# Redesigning a two-helix binder for ribosomal protein S13

The target is 30S ribosomal protein S13 from an Actinomycetes bacterium, a protein of the small ribosomal subunit. The binder is a 67-residue minibinder that meets it with two helices.

Target, S13 (possibly one domain of it): MAVSSQALQALAQANDVRAVRARLKRRLATSELRAADVLVTPPREAARMEIAAVLGSQRGWGPRRCQRFLARLGISERKSIGSLTDRQRLVLAAQLAPSAQPPGTTEPDRVSR

Starting binder: MKKEEILYSLSLIKKMNKRLEKMLKDFEKDVKAGVPPETLKKELDEYKEGVQIKLDFVDFVVKRIAQ

Folding the sequences together gives this model.
């Protein structure tokens, strides 16, 4: 019967979403994937992930670091990455690039705008 | 700057360009749909801000390459 095939397709789709999110977190934790890339172009399966969960998967990013970073940018910790505005995606990408901190400048003023 | 860091920065600039292009496509769609002028102004202002964010990042990368 085609009914069991349809049920198997639905289960496979739900498992795909969980697998994509788990892989994302692992790749962020190992630095194989960078948060800036996820936030600029989030996989559809990850769209409901909270931005704090994405940031907090990175090595060295505990709850306080995540909170301070998002507060500086005026972004809620509970904001889903799929609901970020285009401006927010651009700001996050620039601020999360490892080389975003300019050497030899006296202030990171342009970073806080 | 190391070669791999330069390549990563370039990939990020390319993604910023794609996002900015999407913003213009959304703006064009809204113009054709008859969205009110005040909303259109806000949309294009956000695009301007996005261009500035990209320019600041590119400027940072240029300075890092020269070091």
């Amino acid at each position: 019967m085609a009914v069991s095939s349809q049920a198997l397709q639905a289960l496979a789709q739900a498992n795909d979403v969980r697998a994509v999110r788990a892989r994302l977190k692992r790749r962020l934790a190992t630095s194989e994937l960078r948060a800036a890339d996820v936030l600029v172009t989030p996989p559809r399966e990850a769209a409901r992930m909270e931005i704090a969960a994405v940031l907090g998967s990175q090595r060295g990013w505990g709850p306080r670091r995540c909170q301070r970073f998002l507060a500086r940018l005026g972004i809620s910790e509970r904001k889903s990455i799929g609901s970020l505005t285009d401006r927010q995606r651009l700001v996050l990408a620039a601020q999360l690039a490892p080389s975003a901190q300019p050497p030899g400048t006296t202030e990171p003023d342009r970073v806080s705008r | 700057m190391k070669k791999e860091e330069i390549l990563y920065s370039l990939s990020l600039i390319k993604k910023m360009n794609k996002r900015l292009e999407k913003m213009l496509k959304d703006f064009e769609k809204d113009v054709k749909a008859g969205v009110p002028p005040e909303t259109l102004k806000k949309e294009l202002d956000e695009y301007k801000e996005g261009v500035q964010i990209k320019l600041d990042f590119v400027d940072f990368v240029v300075k890092r390459i020269a070091q």

The site on the target mixes greasy and charged surface. Target helices supply A36, D37 and V40, along with D86, R87, R89, L90, V91, A93, A94 and A97. Target loops add R34, T41, P42, P98 and Q101.

In the starting design, helix 1 of the binder lays Y8, L12, M16 and L20 along this surface, with K15, R19 and K22 forming salt bridges to target acids. Helix 2 contributes E49, which pairs with the target's R87, and the nonpolar residues I53, F57 and F60.

Every structure here is a computed model, and every statement about binding is read from such models; nothing has been tested at the bench.

Each variant below is compared with the template, meaning the best design so far. At first, the template is the starting binder.

## 1. L20V

Carrying L20V, the complex with the target is predicted to be more stable than the template. Position 20 lies on helix 1, where the leucine rests against the target's L90. The valine touches the same residue, so the contacts alone do not explain the gain. Valine is shorter but still nonpolar, and may simply fit better beside L90. L20V is carried forward into the template.

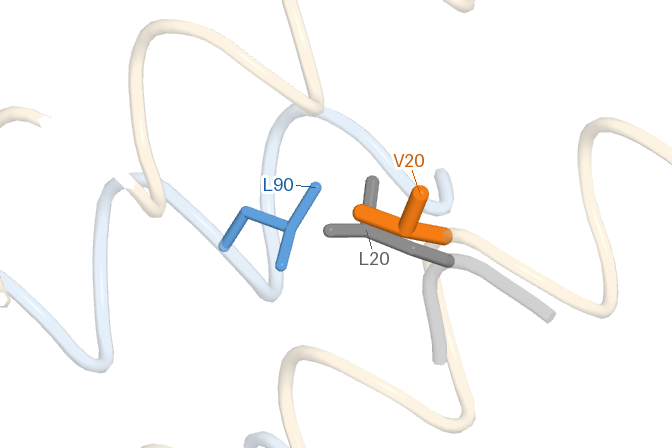
Close-up of L20V beside the target's L90, with the old side chain in gray, the new one in orange and the target residue in blue. Throughout, dashed lines are the polar contacts of just the one model drawn; the discussion ignores those that don't recur across predictions.

## 2. I53M

The binder is changed by I53M, and the predicted consequence for binding is enhancement. Position 53 is on helix 2, where the isoleucine sits against the target's L90 and V91. The methionine keeps both contacts and adds A94. Elsewhere, the binder's M23 and E46 now reach the target's R87, and F57 trades A94 for P98, while K15 no longer touches V40. A likely reason is that methionine's longer nonpolar chain covers more of this greasy patch. I53M joins L20V in the template.

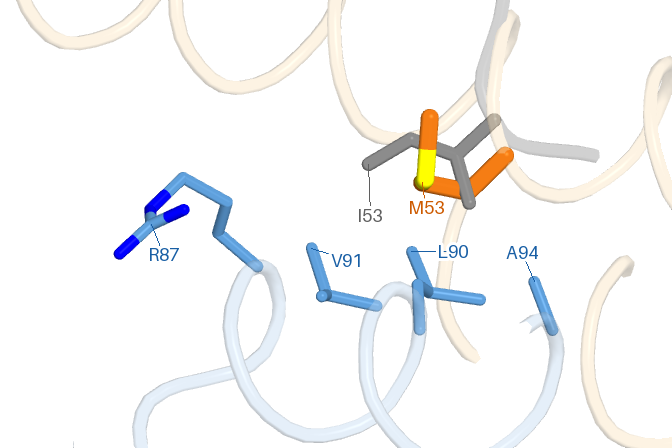
Close-up of I53M with the target's R87, L90, V91 and A94.

## 3. R19V

The affinity of the R19V variant probably sinks below that of the template. R19, on helix 1, does several jobs: its side chain hydrogen-bonds to the backbone of the target's V40, forms a salt bridge with D86, and lies against D86, R89 and L90. It also sits close to R89, which carries the same charge. V19 keeps only the contacts with D86 and L90. In this template, losing the polar links probably costs more than escaping R89 gains. The arginine stays.

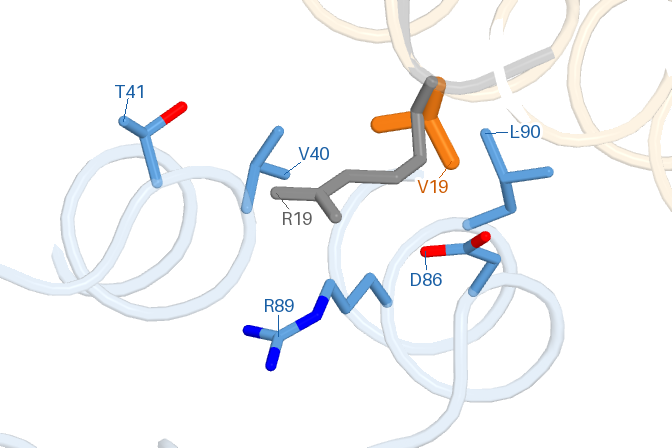
Close-up of R19V with the target's V40, T41, D86, R89 and L90.

## 4. F60S

Once F60S is adopted, the binder is predicted to hold the target far more loosely. F60 is near the end of helix 2, and in the current template its ring rests on the target's P98. S60 has no lasting contact with the target, and the neighboring F57 loses its own hold on P98. Serine is small and polar, so it probably cannot replace a broad nonpolar ring beside a proline. The template keeps F60.

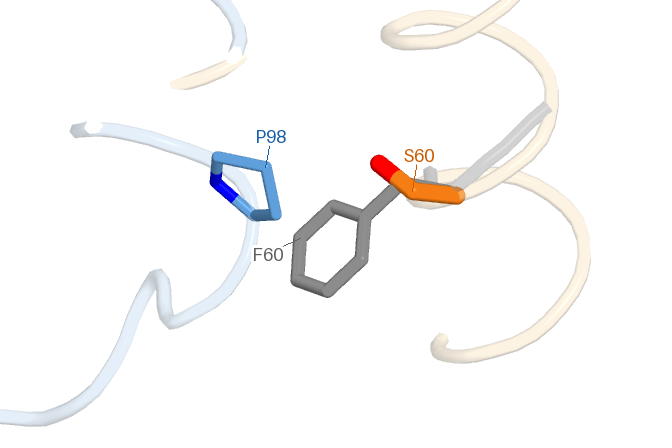
Close-up of F60S with the target's P98.

## 5. K18A

Carrying K18A, the complex is predicted to be about as stable as the template. K18 is on helix 1, but it has no steady contact with the target, and neither does A18. The likely reading is that this side chain plays little part in the interface, so trimming it changes little. The mutation is not adopted, and K18 remains.

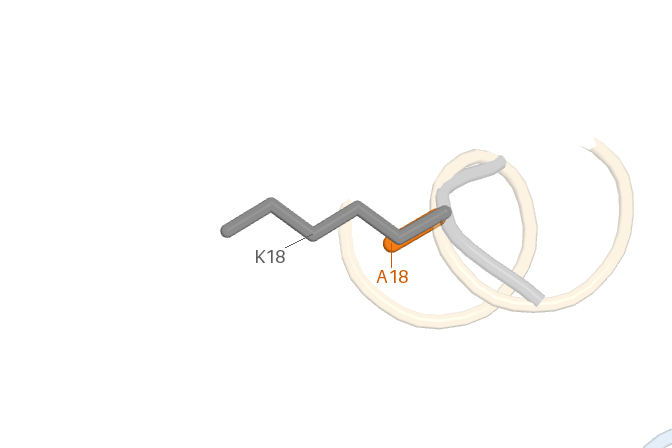
Close-up of K18A, where no target residue is close enough to be drawn.

## 6. Y8F

The binder is changed by Y8F, and the predicted consequence for binding is severe impairment. Y8 sits early in helix 1, lying against the target's R34 and D37 and hydrogen-bonding to D37. Phenylalanine has the same ring without the hydroxyl, so it cannot make that hydrogen bond. The model no longer settles on a trustworthy placement for the binder, so there are no new contacts to read. One inference is that a wholly nonpolar ring suits this charged corner poorly. Y8 stays in the template.

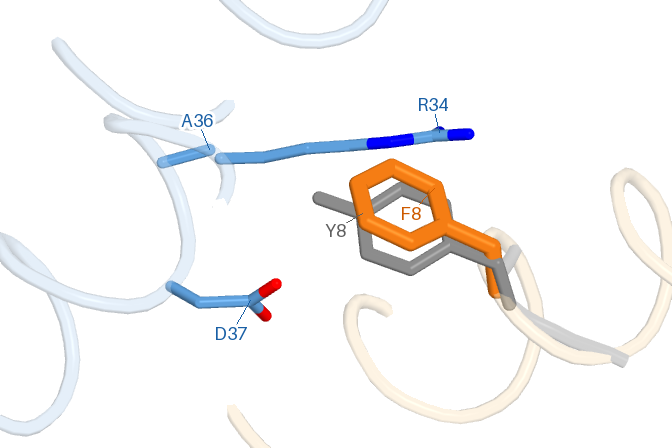
Close-up of Y8F, laid onto the earlier design's pose, with the target's R34, A36 and D37.

## 7. F60I

The affinity of the F60I variant probably sinks far below that of the template. This mutation returns to the helix 2 position whose phenylalanine covers the target's P98. Isoleucine is nonpolar too, but it is branched and has no aromatic ring. The predicted complex loses its definition, leaving no reliable contacts for I60. Greasiness alone seems insufficient here. F60 is retained.

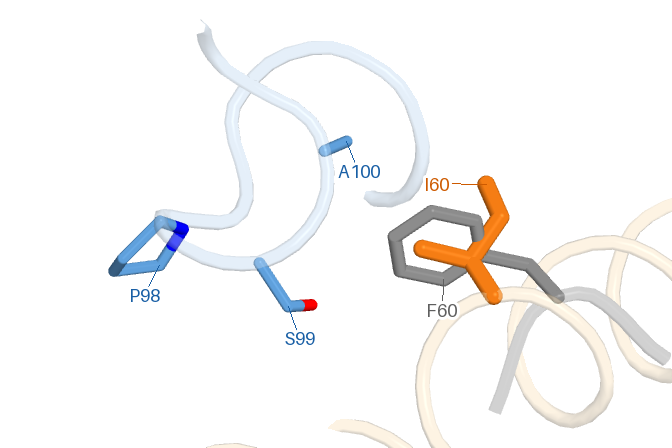
Close-up of F60I with the target's P98, S99 and A100.

## 8. E49L

Once E49L is adopted, the binder is predicted to hold the target more loosely. E49, on helix 2, both touches the target's R87 and forms a salt bridge with it. L49 still touches R87 but has no charge to offer. The binder's E46 picks up a salt bridge with R87, while M23 loses its contact with that arginine and M53 loses A94. The substitute salt bridge apparently does not make up for the whole change. E49 stays.

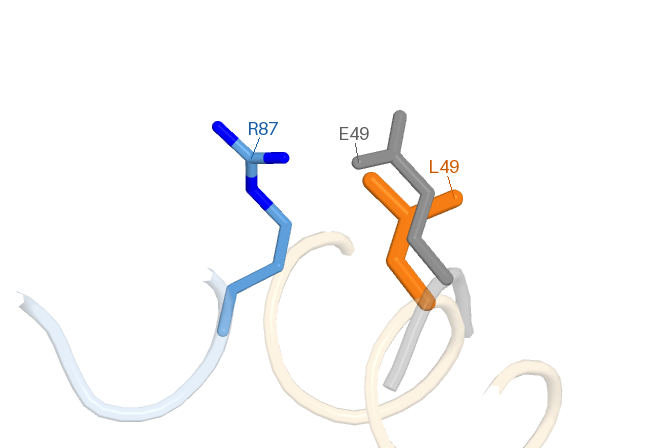
Close-up of E49L with the target's R87.

## 9. M23H

Carrying M23H, the complex is predicted to be far less stable than the template. M23 is on helix 1, where its side chain lies against the target's D86 and R87. Histidine replaces a flexible, nonpolar chain with a more polar ring. The prediction gives no dependable arrangement of the two proteins, so H23's contacts cannot be judged. Its ring may be a poor stand-in for the methionine's shape, though the contacts cannot confirm this. M23 is kept.

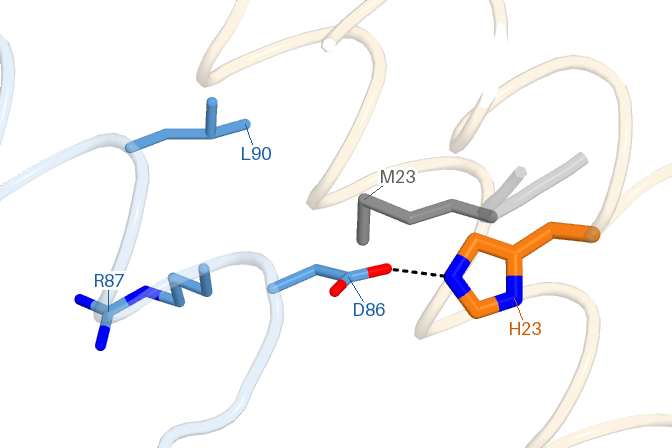
Close-up of M23H with the target's D86, R87 and L90.

## 10. M16S

The binder is changed by M16S, and the predicted consequence for binding is severe impairment. M16 is on the helix 1 face that meets the target's L90 and A94, both nonpolar. Serine is much shorter and carries a hydroxyl. The modelled complex becomes too uncertain to read for contacts. The probable cause is the loss of nonpolar bulk against a greasy surface. M16 remains in the template.

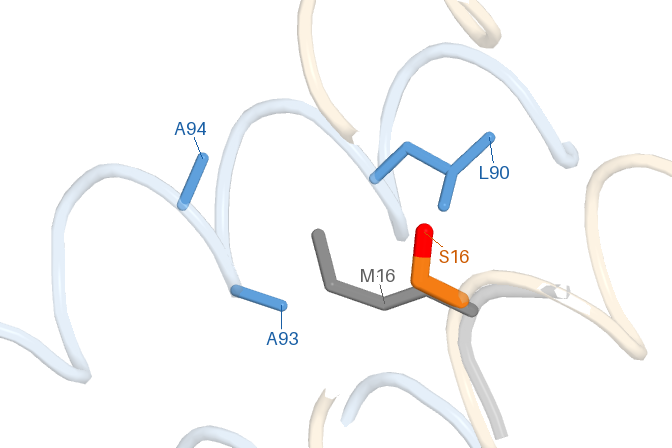
Close-up of M16S, laid onto the earlier design's pose, with the target's L90, A93 and A94.

## 11. V20L

The affinity of the V20L variant probably sinks below that of the template. This mutation restores the starting residue at position 20, now with M53 present on helix 2. Both V20 and L20 touch the target's L90, so once again the listed contacts do not separate them. The result agrees with the first variant: the shorter side chain seems to suit this spot better. V20 stays.

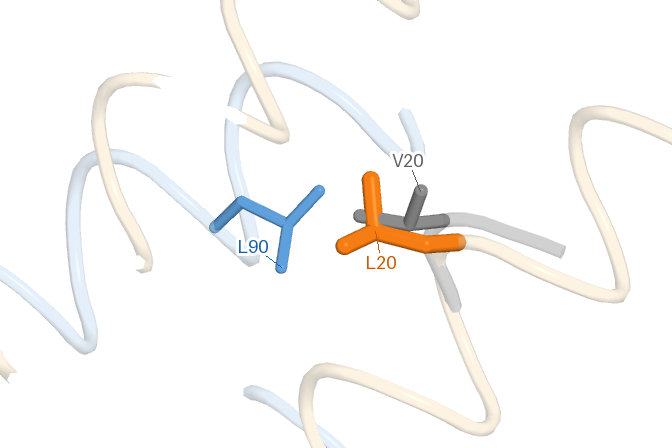
Close-up of V20L with the target's L90.

## 12. F60L

Once F60L is adopted, the binder is predicted to hold the target far more loosely. Leucine is nonpolar and fairly large, but it lacks the flat ring that F60 places on the target's P98. No credible docked position emerges for this variant, so L60 has no contacts to compare. As with isoleucine, an aliphatic chain appears not to do the ring's work. The template is unchanged.

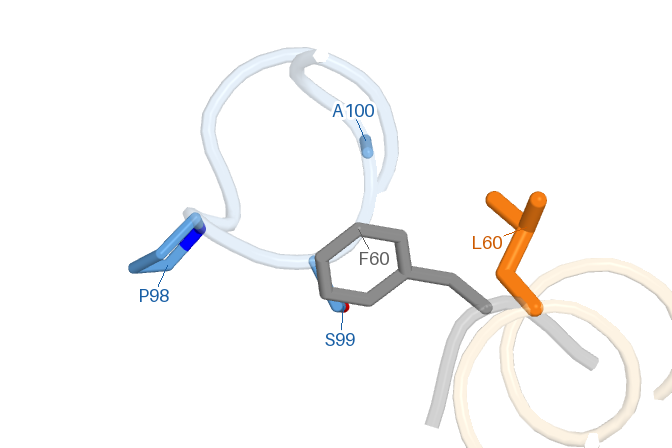
Close-up of F60L with the target's P98, S99 and A100.

## 13. F60M

Carrying F60M, the complex is predicted to be far less stable than the template. Methionine offers a long, flexible nonpolar chain in place of the ring that covers the target's P98. Here too the model fails to commit to one binding arrangement. Length and flexibility, helpful at position 53, do not seem to replace aromaticity at position 60. F60 is kept.

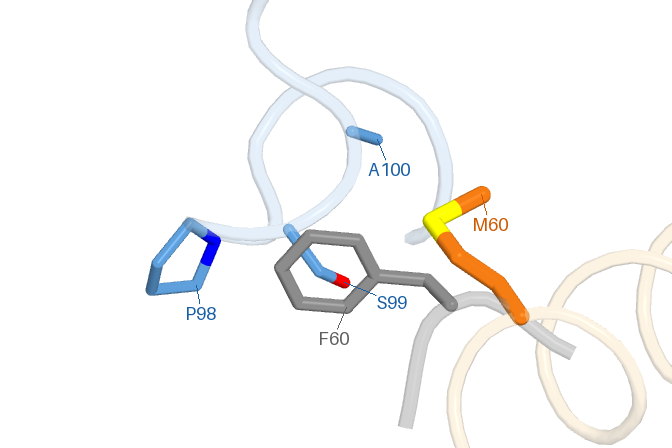
Close-up of F60M with the target's P98, S99 and A100.

## 14. Y8Q

The binder is changed by Y8Q, and the predicted consequence for binding is enhancement. The template's Y8 touches the target's R34 and D37 and hydrogen-bonds to D37. Q8 gives all that up, and its backbone instead hydrogen-bonds to R34. Helix 1's M16 also loses its contact with A94. The contact list is shorter, so it does not plainly account for the gain. Set beside the poor showing of Y8F, it may mean that a polar side chain suits this charged corner, with or without a ring. Y8Q is carried forward with L20V and I53M.

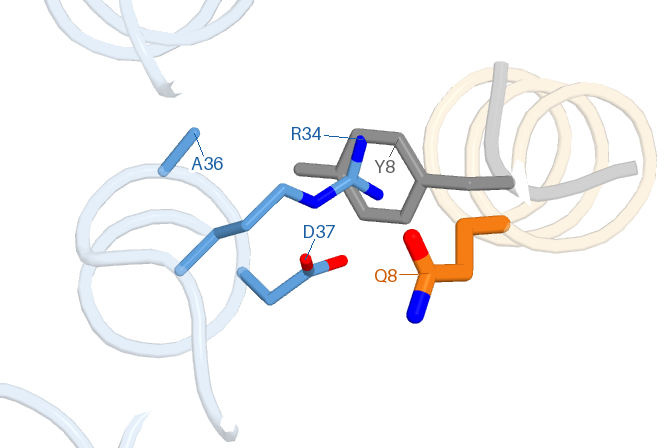
Close-up of Y8Q with the target's R34, A36 and D37.

## 15. L12A

The affinity of the L12A variant probably sinks far below that of the template. L12 is on helix 1, resting against the target's A36, D37 and V40. Alanine is nonpolar as well, but far smaller. The binder's placement can no longer be predicted with confidence, so A12's contacts are unknown. The likely problem is lost bulk, which would leave this part of the target poorly covered. L12 stays.

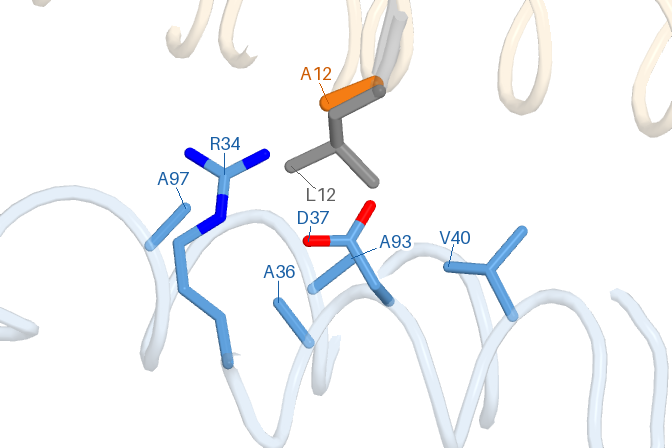
Close-up of L12A, laid onto the earlier design's pose, with the target's R34, A36, D37, V40, A93 and A97.

## 16. R19V

Once R19V is adopted, the binder is predicted to hold the target about as before. This is the mutation of the third variant, now tried with Q8 in the template. R19 again loses its hydrogen bond to V40's backbone, its salt bridge with D86 and its contact with R89, while V19 keeps D86 and L90. These are the same changes that came with weaker predicted binding earlier, so the contacts do not explain the difference. The value of R19 seems to depend on the rest of the binder. The template keeps the arginine.

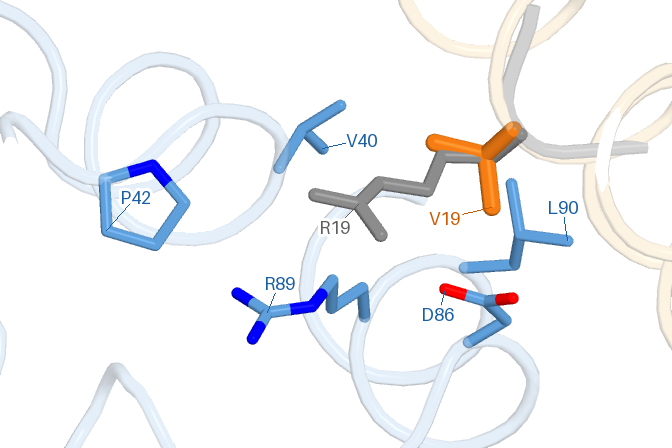
Close-up of R19V with the target's V40, P42, D86, R89 and L90.

## 17. F57Y

Carrying F57Y, the complex is predicted to be about as stable as the template. F57, on helix 2, lies against the target's A97 and P98, and Y57 touches the same two residues. The ring is preserved, and the added hydroxyl seems neither to help nor to harm. F57 stays in place.

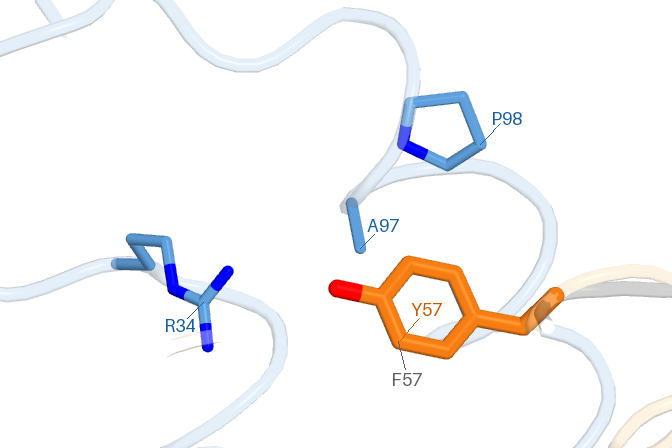
Close-up of F57Y with the target's R34, A97 and P98.

## The resulting binder

The best design overall is the Y8Q variant, which carries Y8Q + L20V + I53M. It is predicted to bind much more tightly than the starting binder, and its modelled interface is a confident one.

Final binder: MKKEEILQSLSLIKKMNKRVEKMLKDFEKDVKAGVPPETLKKELDEYKEGVQMKLDFVDFVVKRIAQ

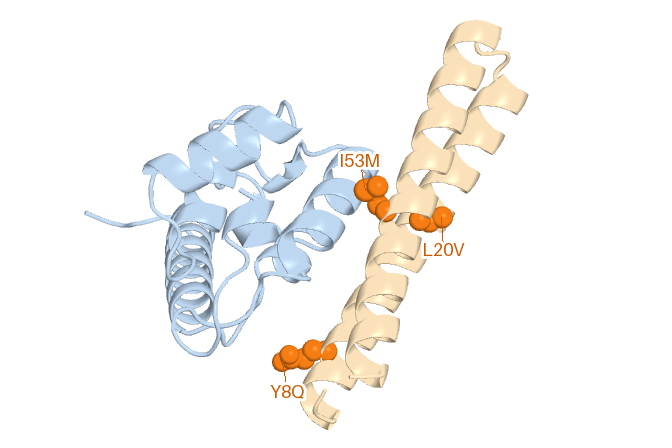
The whole final complex, with the target in pale blue, the binder in pale orange and the side chains that differ from the start shown as orange spheres.

## What this target wants from a binder

The predictions favor a nonpolar core built from both helices. On helix 1, L12 should keep its bulk over the target's A36, D37 and V40, and M16 should stay nonpolar against L90. Position 20 favors valine over leucine, a preference seen in both directions. On helix 2, methionine is favored over isoleucine at position 53, where it reaches L90, V91 and A94.

The far end of helix 2 calls for aromatic rings near the target's P98. At position 60, serine, isoleucine, leucine and methionine all fare far worse than phenylalanine. At position 57, phenylalanine and tyrosine look equivalent.

Charge matters around the edges. E49 is worth keeping opposite the target's R87, since leucine loses the salt bridge and is predicted to bind less well. R19 pairs with D86, but its benefit appears in one template and not in another. Position 8, near R34 and D37, favors glutamine over tyrosine and disfavors phenylalanine. M23 should not become histidine, while K18 appears free to vary, at least to alanine.

What to avoid, then, is shrinking the nonpolar residues at positions 12 and 16, replacing the ring at position 60, or placing a purely nonpolar ring at position 8. K15 and K22 also form salt bridges, with the target's D37 and D86, but neither was varied, so their importance remains open.